# Fitting a Nanobody to a YopX Family Protein

A surface that mixes aromatic rings with charged and polar groups poses a double problem: a binder must cover the rings without crowding them, while finding partners for the polar groups it takes out of water. The site considered here, a set of strands and loops on a YopX family protein from Clostridium, was such a surface.

Target sequence: MSRFKFRIWDNANLKMYNKAIVGNFPETVPMVLIEGNWLHIEPKLCEVMQCTGIKDINKQFIYEGDICEVTYCNFDGKPYDNSLIREVKWKSSSYRLCENYCGTELSSSLTTKDIFSVKVIGNIYEGIKDEFYKSVSKC

Starting nanobody (VHH): QVQLVESGGGLVQPGGSLRLSCAASRSSLDVILMGWYRQAPGKERESVASHMGPDLTGYADSVKGRFTISRDNAKNTVYLQMNSLKPEDTAVYYCTTKDFDRDERSWGQGTQVTVSS

This is the structural model for those sequences.
Amino acid sequence: MSRFKFRIWDNANLKMYNKAIVGNFPETVPMVLIEGNWLHIEPKLCEVMQCTGIKDINKQFIYEGDICEVTYCNFDGKPYDNSLIREVKWKSSSYRLCENYCGTELSSSLTTKDIFSVKVIGNIYEGIKDEFYKSVSKC
Amino acid sequence: QVQLVESGGGLVQPGGSLRLSCAASRSSLDVILMGWYRQAPGKERESVASHMGPDLTGYADSVKGRFTISRDNAKNTVYLQMNSLKPEDTAVYYCTTKDFDRDERSWGQGTQVTVSS
Repeated sequence: MSRFKFRIWDNANLKMYNKAIVGNFPETVPMVLIEGNWLHIEPKLCEVMQCTGIKDINKQFIYEGDICEVTYCNFDGKPYDNSLIREVKWKSSSYRLCENYCGTELSSSLTTKDIFSVKVIGNIYEGIKDEFYKSVSKC
Repeated sequence: QVQLVESGGGLVQPGGSLRLSCAASRSSLDVILMGWYRQAPGKERESVASHMGPDLTGYADSVKGRFTISRDNAKNTVYLQMNSLKPEDTAVYYCTTKDFDRDERSWGQGTQVTVSS
């Protein structure tokens, strides 16, 4: 059910629409709700993000393109003291928490039992309140 | 199946250094927890160090400041630099991984480290 929720980033107006649908007939047609009307957005001018159906620690749904603070468990099942900052992507037939590290993309399944917590802190189009845009590490 | 190949063990004097290596045979691991355990004779196997990222390392209290874990993701290899070795560090050291996607834990064959005067 919640996997059929979408949000749409409008590249032309630099605006996020959280009330969105995606039609698939006759072609894929993204639509957003503006002032009570469903309006088409040109597919080449927008980015569609699907809800993963999974909630973060604040009970907010996690979407593709979300930026998350992720705390993993160690071998003993205890949380690490530090967290990682990762982006939610559809990759390898699953939703994954991804980061770029020294030219290599590392990821884990969003549903792995070895995650202690996930917190949505922003998304790749709107950013986060803090200075998040720095790379994770230098090589 | 992930195969782990350890190397770098040996005999060393107290205060000496050794560098252990563990190469994973699988060509691509998206995210894995890699680390080292050790087992001394008559004791239970214990965690030594773990690595999941540059800022996600963990160490046993007994080795903090002396041992450093590092990882080369391009080679699927983890290293354990062991400095200021003590006789109580004598053990068989095992490389281990956990593949979070498959919920799968793998162990190496072990490499002997002996610290003896």

Residues are numbered sequentially along each chain, not by an antibody scheme. Every structure and outcome below reflects a computed view of the interface, and none was measured in a laboratory. Each candidate was made by editing the running best, initially the starting nanobody.

## 1. R105Q

R105Q, in CDR3, was expected to leave binding about as it was. Glutamine packed on the target's Phe75 as arginine had, although the binder's Lys98 lost its contact with that ring. The positive charge at position 105 seemed dispensable, but the edit was not kept.

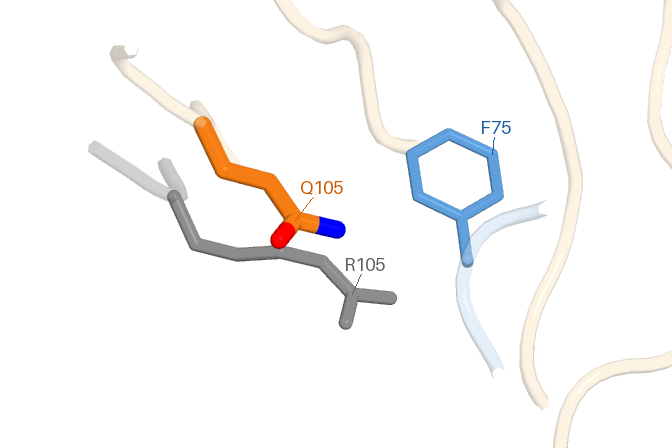
R105Q beside target Phe75, with the old side chain gray, the new one orange and target residues blue. These views use one predicted model apiece and draw its polar contacts as dashes; some don't hold up in repeat predictions, and the text doesn't count them.

## 2. L33F and T96M

Together, L33F in CDR1 and T96M in CDR3 lowered predicted affinity. Leu33 had packed on the target's Asn74, Phe75 and Tyr80, and Thr96 also on Phe75. The edited binder could not be placed reliably. Two larger side chains may have crowded the same ring, though neither could be blamed individually.

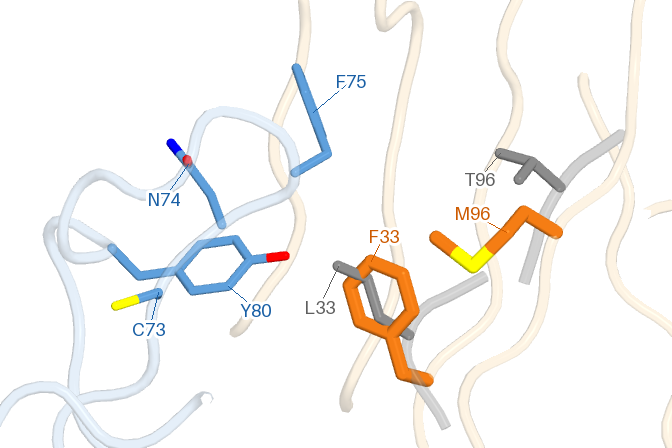
L33F and T96M with target Cys73, Asn74, Phe75 and Tyr80.

## 3. L56F

For the binder carrying L56F in CDR2, predicted association was disfavored relative to the running best. Leucine had rested against the target's Tyr80 and Leu84, whereas phenylalanine yielded no dependable model of the complex. Both are hydrophobic, so the rigid ring's size or shape was the likelier difficulty.

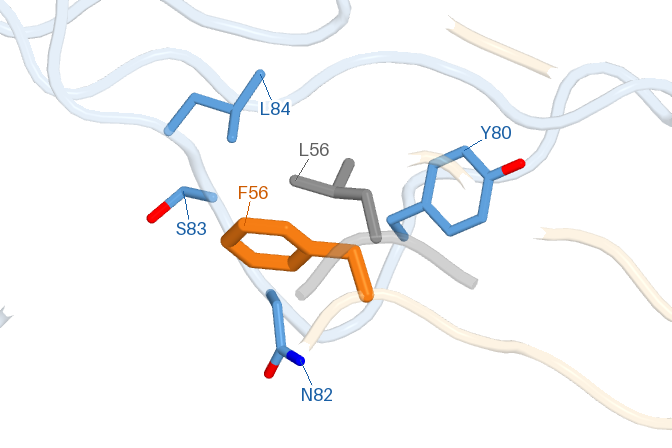
L56F with target Tyr80, Asn82, Ser83 and Leu84.

## 4. D55N and T97F

In the predictions, D55N in CDR2 with T97F in CDR3 appeared to compromise binding. Asp55 had hydrogen-bonded through its backbone to the target's Asn82, and Thr97 had only grazed target Phe75. The new binding geometry was too uncertain to show whether the lost charge or the added bulk mattered.

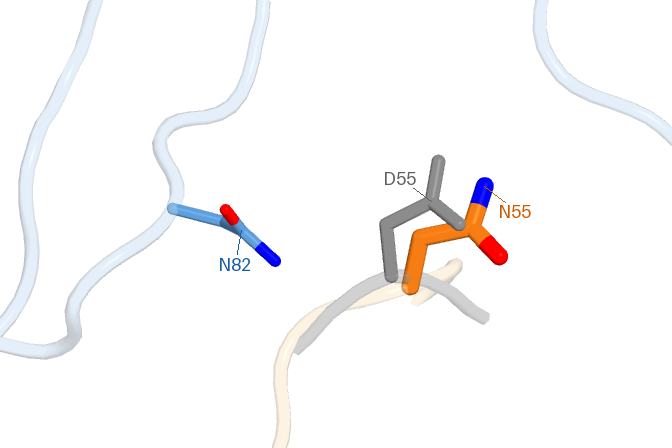
D55N beside target Asn82.

## 5. F100L

F100L, in CDR3, was expected to improve binding greatly. Like phenylalanine, leucine packed on the target's Tyr72 and Asp114 and kept a backbone hydrogen bond to target Thr112. Elsewhere, the binder's Asn73 left target Tyr101. These contacts did not explain so large a gain, though a smaller aliphatic group may have seated more comfortably. This candidate became the running best.

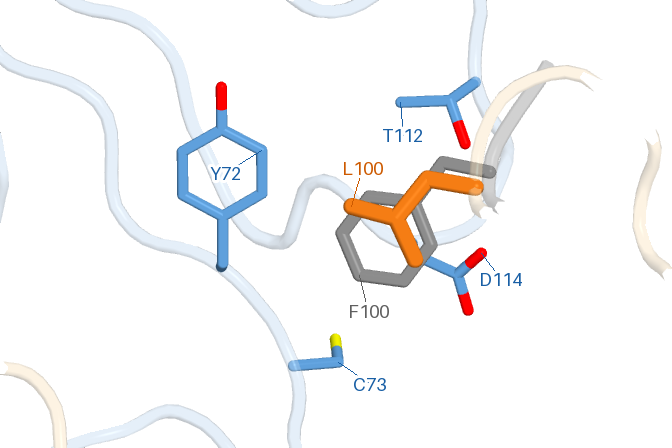
F100L with target Tyr72, Cys73, Thr112 and Asp114.

## 6. L33M and P54H

Combining L33M in CDR1 with P54H in CDR2 raised predicted affinity. Methionine retained leucine's packing on the target's Asn74 and Phe75, but not on Tyr80. Histidine packed on target Tyr101, as proline had, and added hydrogen bonds to target Glu99 and Ser137, which proline's side chain cannot make.

The binder's Ser47 also gained a hydrogen bond to target Asp76, while its Ser50 and Leu56 gained packing on target Tyr80 and Ser83, respectively. Credit could not be divided between the edits, and both were carried forward.

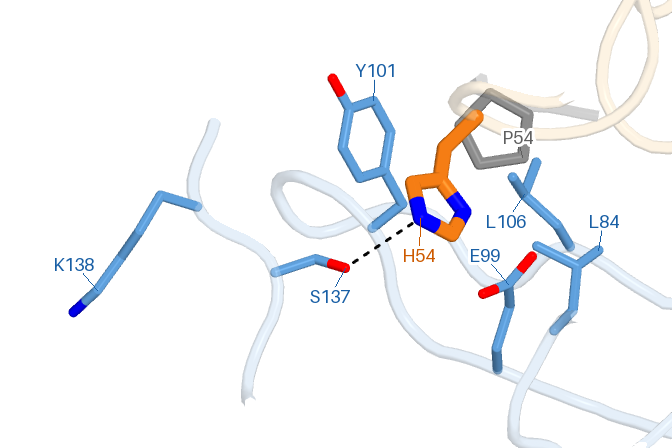
P54H with target Leu84, Glu99, Tyr101, Leu106, Ser137 and Lys138.

## 7. R105Q

With R105Q made in the new background, predicted association was on par with the running best. Glutamine again took over arginine's packing on the target's Phe75, suggesting that this contact did not depend on charge. Arg105 stayed.

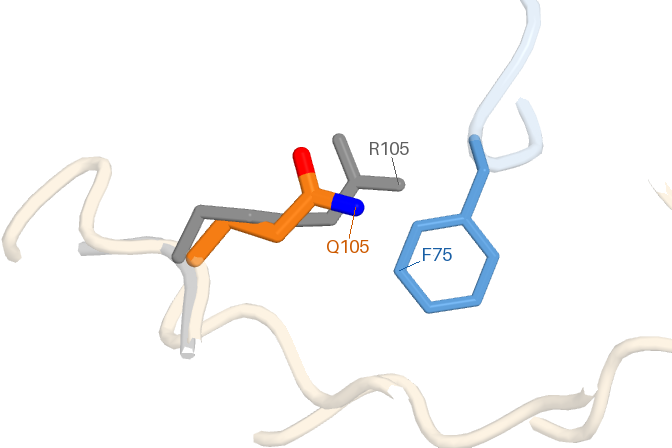
R105Q beside target Phe75.

## 8. D55V, G58W and D103L

D55V and G58W in CDR2, with D103L in CDR3, appeared roughly neutral for predicted binding. Valine, like aspartate, stayed at the margin of the interface. Where glycine had scarcely reached the target's Tyr80, tryptophan packed on Asn74, Lys78 and Tyr80, and the binder's Thr57 gained a backbone hydrogen bond to target Asp81.

Leu103, however, gave up aspartate's salt bridge with target Lys113, along with its unfavorable proximity to Asp114. The binder's Leu100 also lost its contacts with target Tyr72 and Thr112, and its Asp101 lost a hydrogen bond to target Ser109. Gains in one loop may have offset losses in the other. None of the edits was kept.

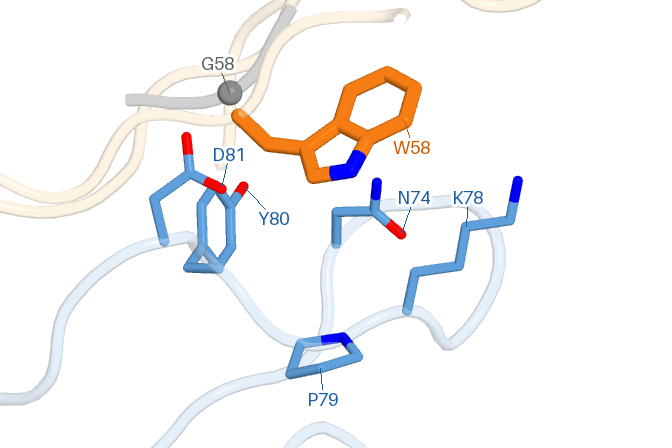
G58W with target Asn74, Lys78, Pro79, Tyr80 and Asp81.

## 9. G35N and L100K

G35N in CDR1 with L100K in CDR3 was expected to weaken binding severely. Asparagine packed on the target's Phe75, which glycine had barely reached, but lysine kept none of leucine's contacts, even with negatively charged target Asp114 available. The binder shifted: its Tyr37 and Ser50 left Phe75, and its Asp55 formed a salt bridge with target Lys138. Either crowding at position 35 or charge at position 100 could have displaced it.

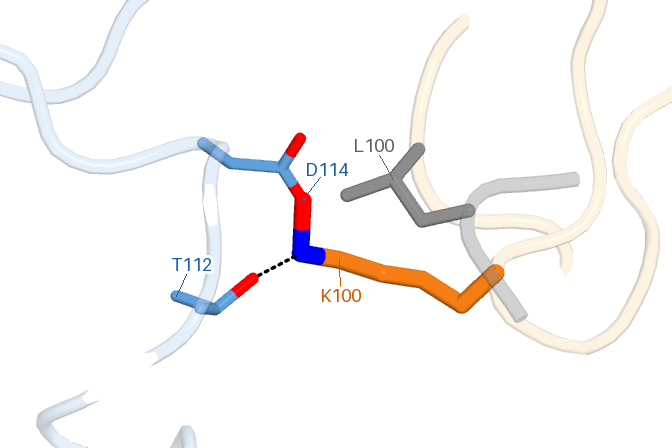
L100K with target Thr112 and Asp114, the old binder laid onto the new pose.

## 10. T57M

T57M, in CDR2, kept predicted affinity about the same. Threonine and methionine both merely brushed the target's Tyr80, so the longer hydrophobic chain apparently found nothing more to cover. The running best was unchanged.

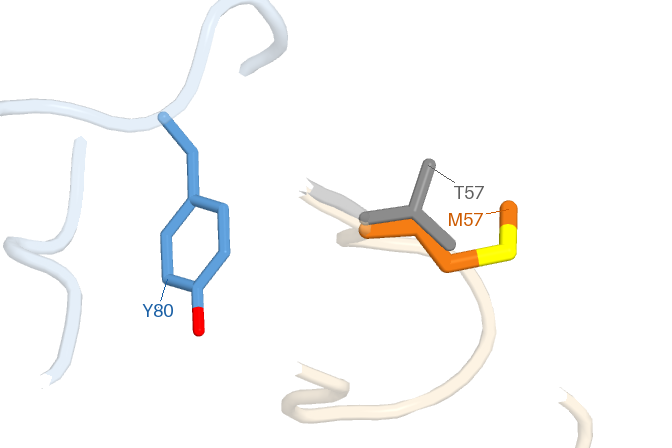
T57M beside target Tyr80.

## 11. G35P

For the binder carrying G35P in CDR1, predicted association was strongly disfavored. Proline packed on the target's Phe75 where glycine had hardly touched it, so an added contact was no guarantee of improvement. Proline restricts the backbone and lacks an amide hydrogen, and it may have disturbed the binder's own structure beside this ring.

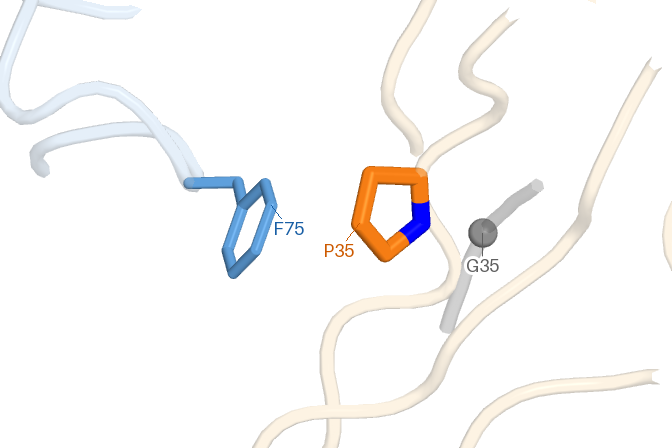
G35P beside target Phe75.

## 12. D30W and H54Y

In the models, D30W in CDR1 with H54Y in CDR2 appeared to compromise binding. Asp30 had packed on the target's Leu106, but tryptophan found no stable partner. Tyrosine preserved histidine's packing on target Tyr101 while losing the hydrogen bonds to Glu99 and Ser137. Either loss could have contributed.

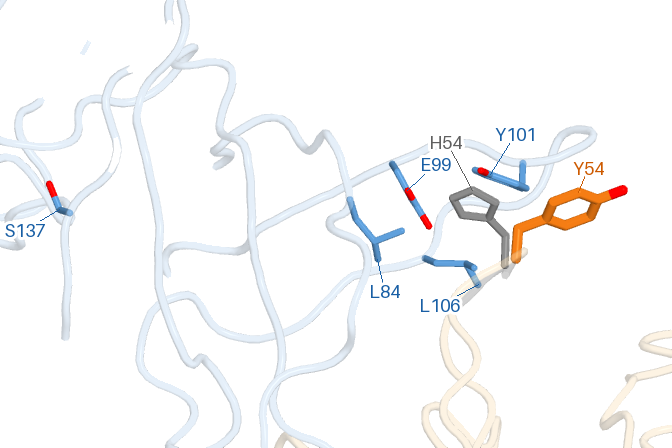
H54Y with target Leu84, Glu99, Tyr101, Leu106 and Ser137.

## 13. G35D, S50D and L100M

G35D in CDR1, S50D in CDR2 and L100M in CDR3 were together expected to weaken binding greatly. Asp35, like glycine, barely met the target's Phe75. Asp50 kept serine's contacts with target Tyr80 but lost Phe75. Met100 still packed on target Tyr72 and Asp114, without the backbone hydrogen bond to Thr112. Placing two carboxylates near a nonpolar ring was plausibly costly, though no edit was isolated.

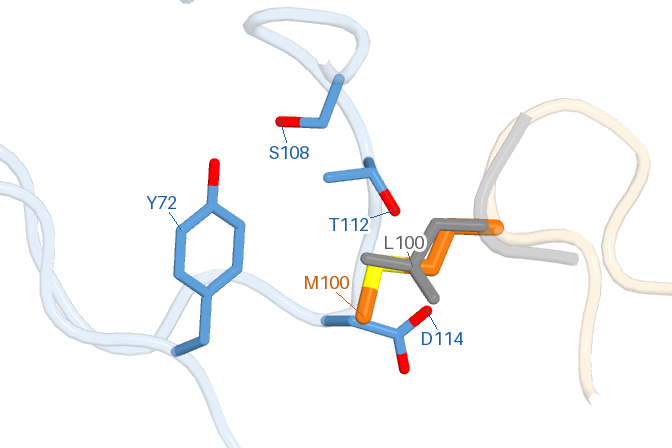
L100M with target Tyr72, Ser108, Thr112 and Asp114.

## 14. G35M and H54I

Pairing G35M in CDR1 with H54I in CDR2 lowered predicted affinity. Methionine made little more contact with the target's Phe75 than glycine had. Isoleucine packed on target Glu99, Tyr101 and Lys138 but could not reproduce histidine's hydrogen bonds. The result fitted a preference for glycine at position 35, for histidine at 54, or for both.

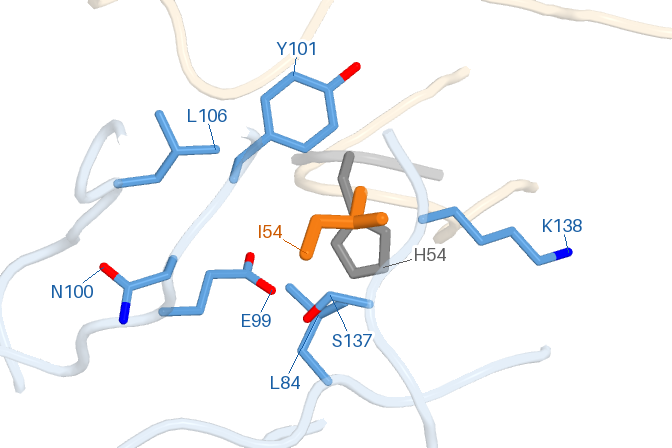
H54I with target Leu84, Glu99, Asn100, Tyr101, Leu106, Ser137 and Lys138.

## 15. D30E and L100I

With D30E in CDR1 and L100I in CDR3, predicted association matched the running best fairly closely. Glutamate loosened aspartate's contact with the target's Leu106. Isoleucine preserved all of leucine's contacts and also reached target Ser108, suggesting that either branched aliphatic residue suited this position. Neither edit was retained.

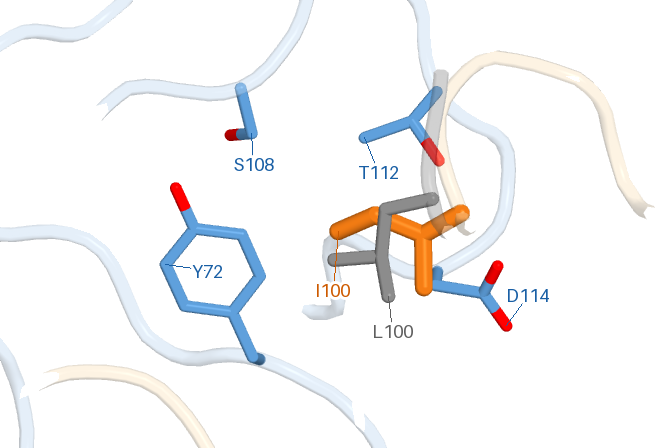
L100I with target Tyr72, Ser108, Thr112 and Asp114.

## 16. D55Q, L56F and R105Y

D55Q and L56F in CDR2, with R105Y in CDR3, appeared to compromise modelled binding. Glutamine packed on the target's Leu84, which aspartate had only skimmed, and tyrosine replaced arginine against target Phe75. Phe56 retained target Tyr80, Asn82 and Leu84 but lost leucine's contacts with Tyr72 and Ser83.

CDR1 gained contacts with target Leu106 and Ser107, while the binder's Tyr37, Ser50 and Lys98 lost contacts along the target's Phe75 loop. The earlier result for L56F alone made that edit a likely contributor.

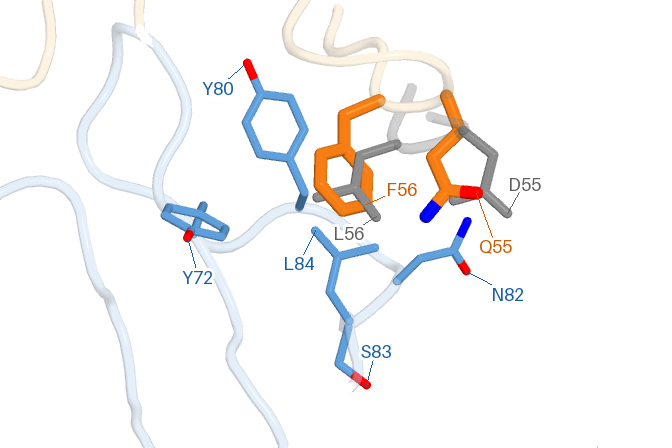
L56F and D55Q with target Tyr72, Tyr80, Asn82, Ser83 and Leu84.

## 17. G58D

G58D, in CDR2, was expected to improve binding. Glycine had only approached the target's Tyr80, whereas aspartate packed on it and hydrogen-bonded to target Asn74. The binder's Ser50 lost its packing on Tyr80. A short carboxylate side chain is well suited to accepting a hydrogen bond from an amide, which probably explained the gain. This candidate became the running best.

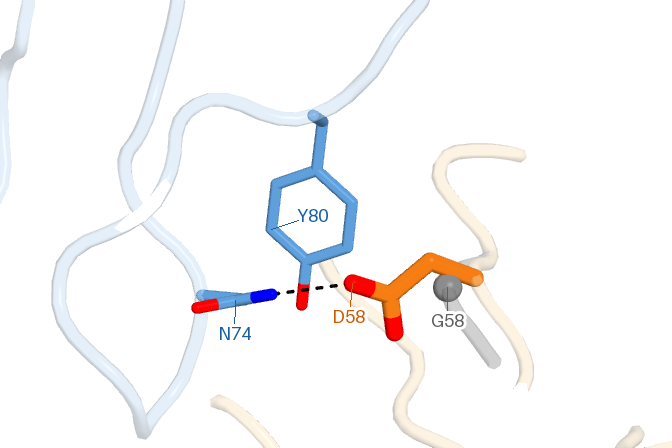
G58D with target Asn74 and Tyr80.

## 18. D30P, V31A and R105K

D30P and V31A in CDR1, with R105K in CDR3, raised predicted affinity. Proline traded aspartate's packing on the target's Leu106 for a backbone-to-backbone hydrogen bond with Ser107. Alanine packed on target Ser108, which valine had only grazed, and lysine kept arginine's contact with target Phe75. The binder's Asn73 now packed on target Leu106. A stiffer, less bulky CDR1 may have lain closer to the target strand, although the edits were not separated. All were kept.

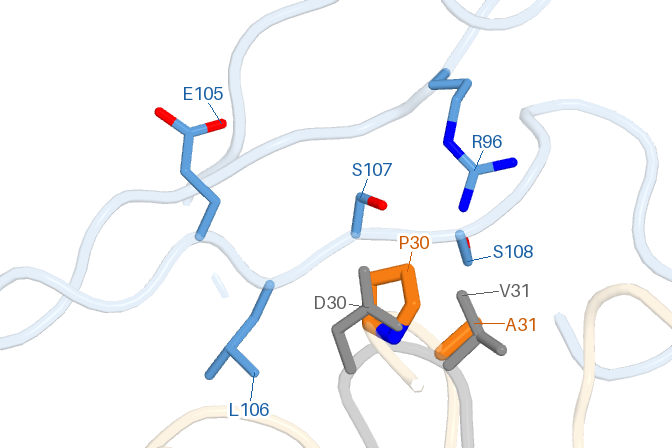
D30P and V31A with target Arg96, Glu105, Leu106, Ser107 and Ser108.

## What the Target Wants from a Binder

Candidate 18 was the overall best, with a confidently modelled interface and predicted binding far better than that of the start. It carried D30P, V31A, L33M, P54H, G58D, F100L and R105K.

Final sequence: QVQLVESGGGLVQPGGSLRLSCAASRSSLPAIMMGWYRQAPGKERESVASHMGHDLTDYADSVKGRFTISRDNAKNTVYLQMNSLKPEDTAVYYCTTKDLDRDEKSWGQGTQVTVSS

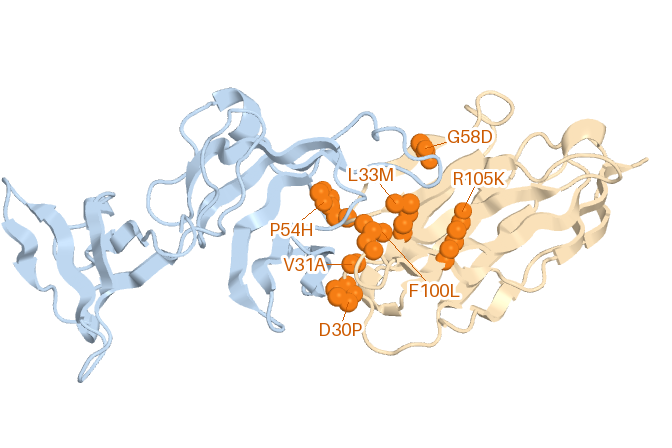
The final complex, with the target pale blue, the binder pale orange and side chains that differ from the start as orange spheres.

The predictions favored a close fit around the target's aromatic residues. The binder's Met33, Tyr37, Ser50, Thr96, Lys98 and Lys105 surrounded target Phe75, with position 105 tolerating loss of charge. Leucine at 56 fitted among target Tyr72, Tyr80 and Leu84. Leucine at 100, against target Tyr72 and Asp114, gave the largest gain, and isoleucine appeared acceptable there.

They also favored matched polar partners: binder Asp58 for target Asn74, and a hydrogen-bonding histidine at 54 for target Glu99. The binder's Lys98, Asp101 and Asp103 formed salt bridges with target Asp114, Arg96 and Lys113, respectively, though none was tested alone. Compact Pro30 and Ala31 suited the target strand at Ser107 and Ser108, on evidence from a combined change.

The predictions argued against phenylalanine at binder positions 56 and 100 and, less directly, against charge at 50 or 100. They also favored leaving the binder's Gly35 alone: every candidate that replaced it fared worse, although only proline was tested by itself.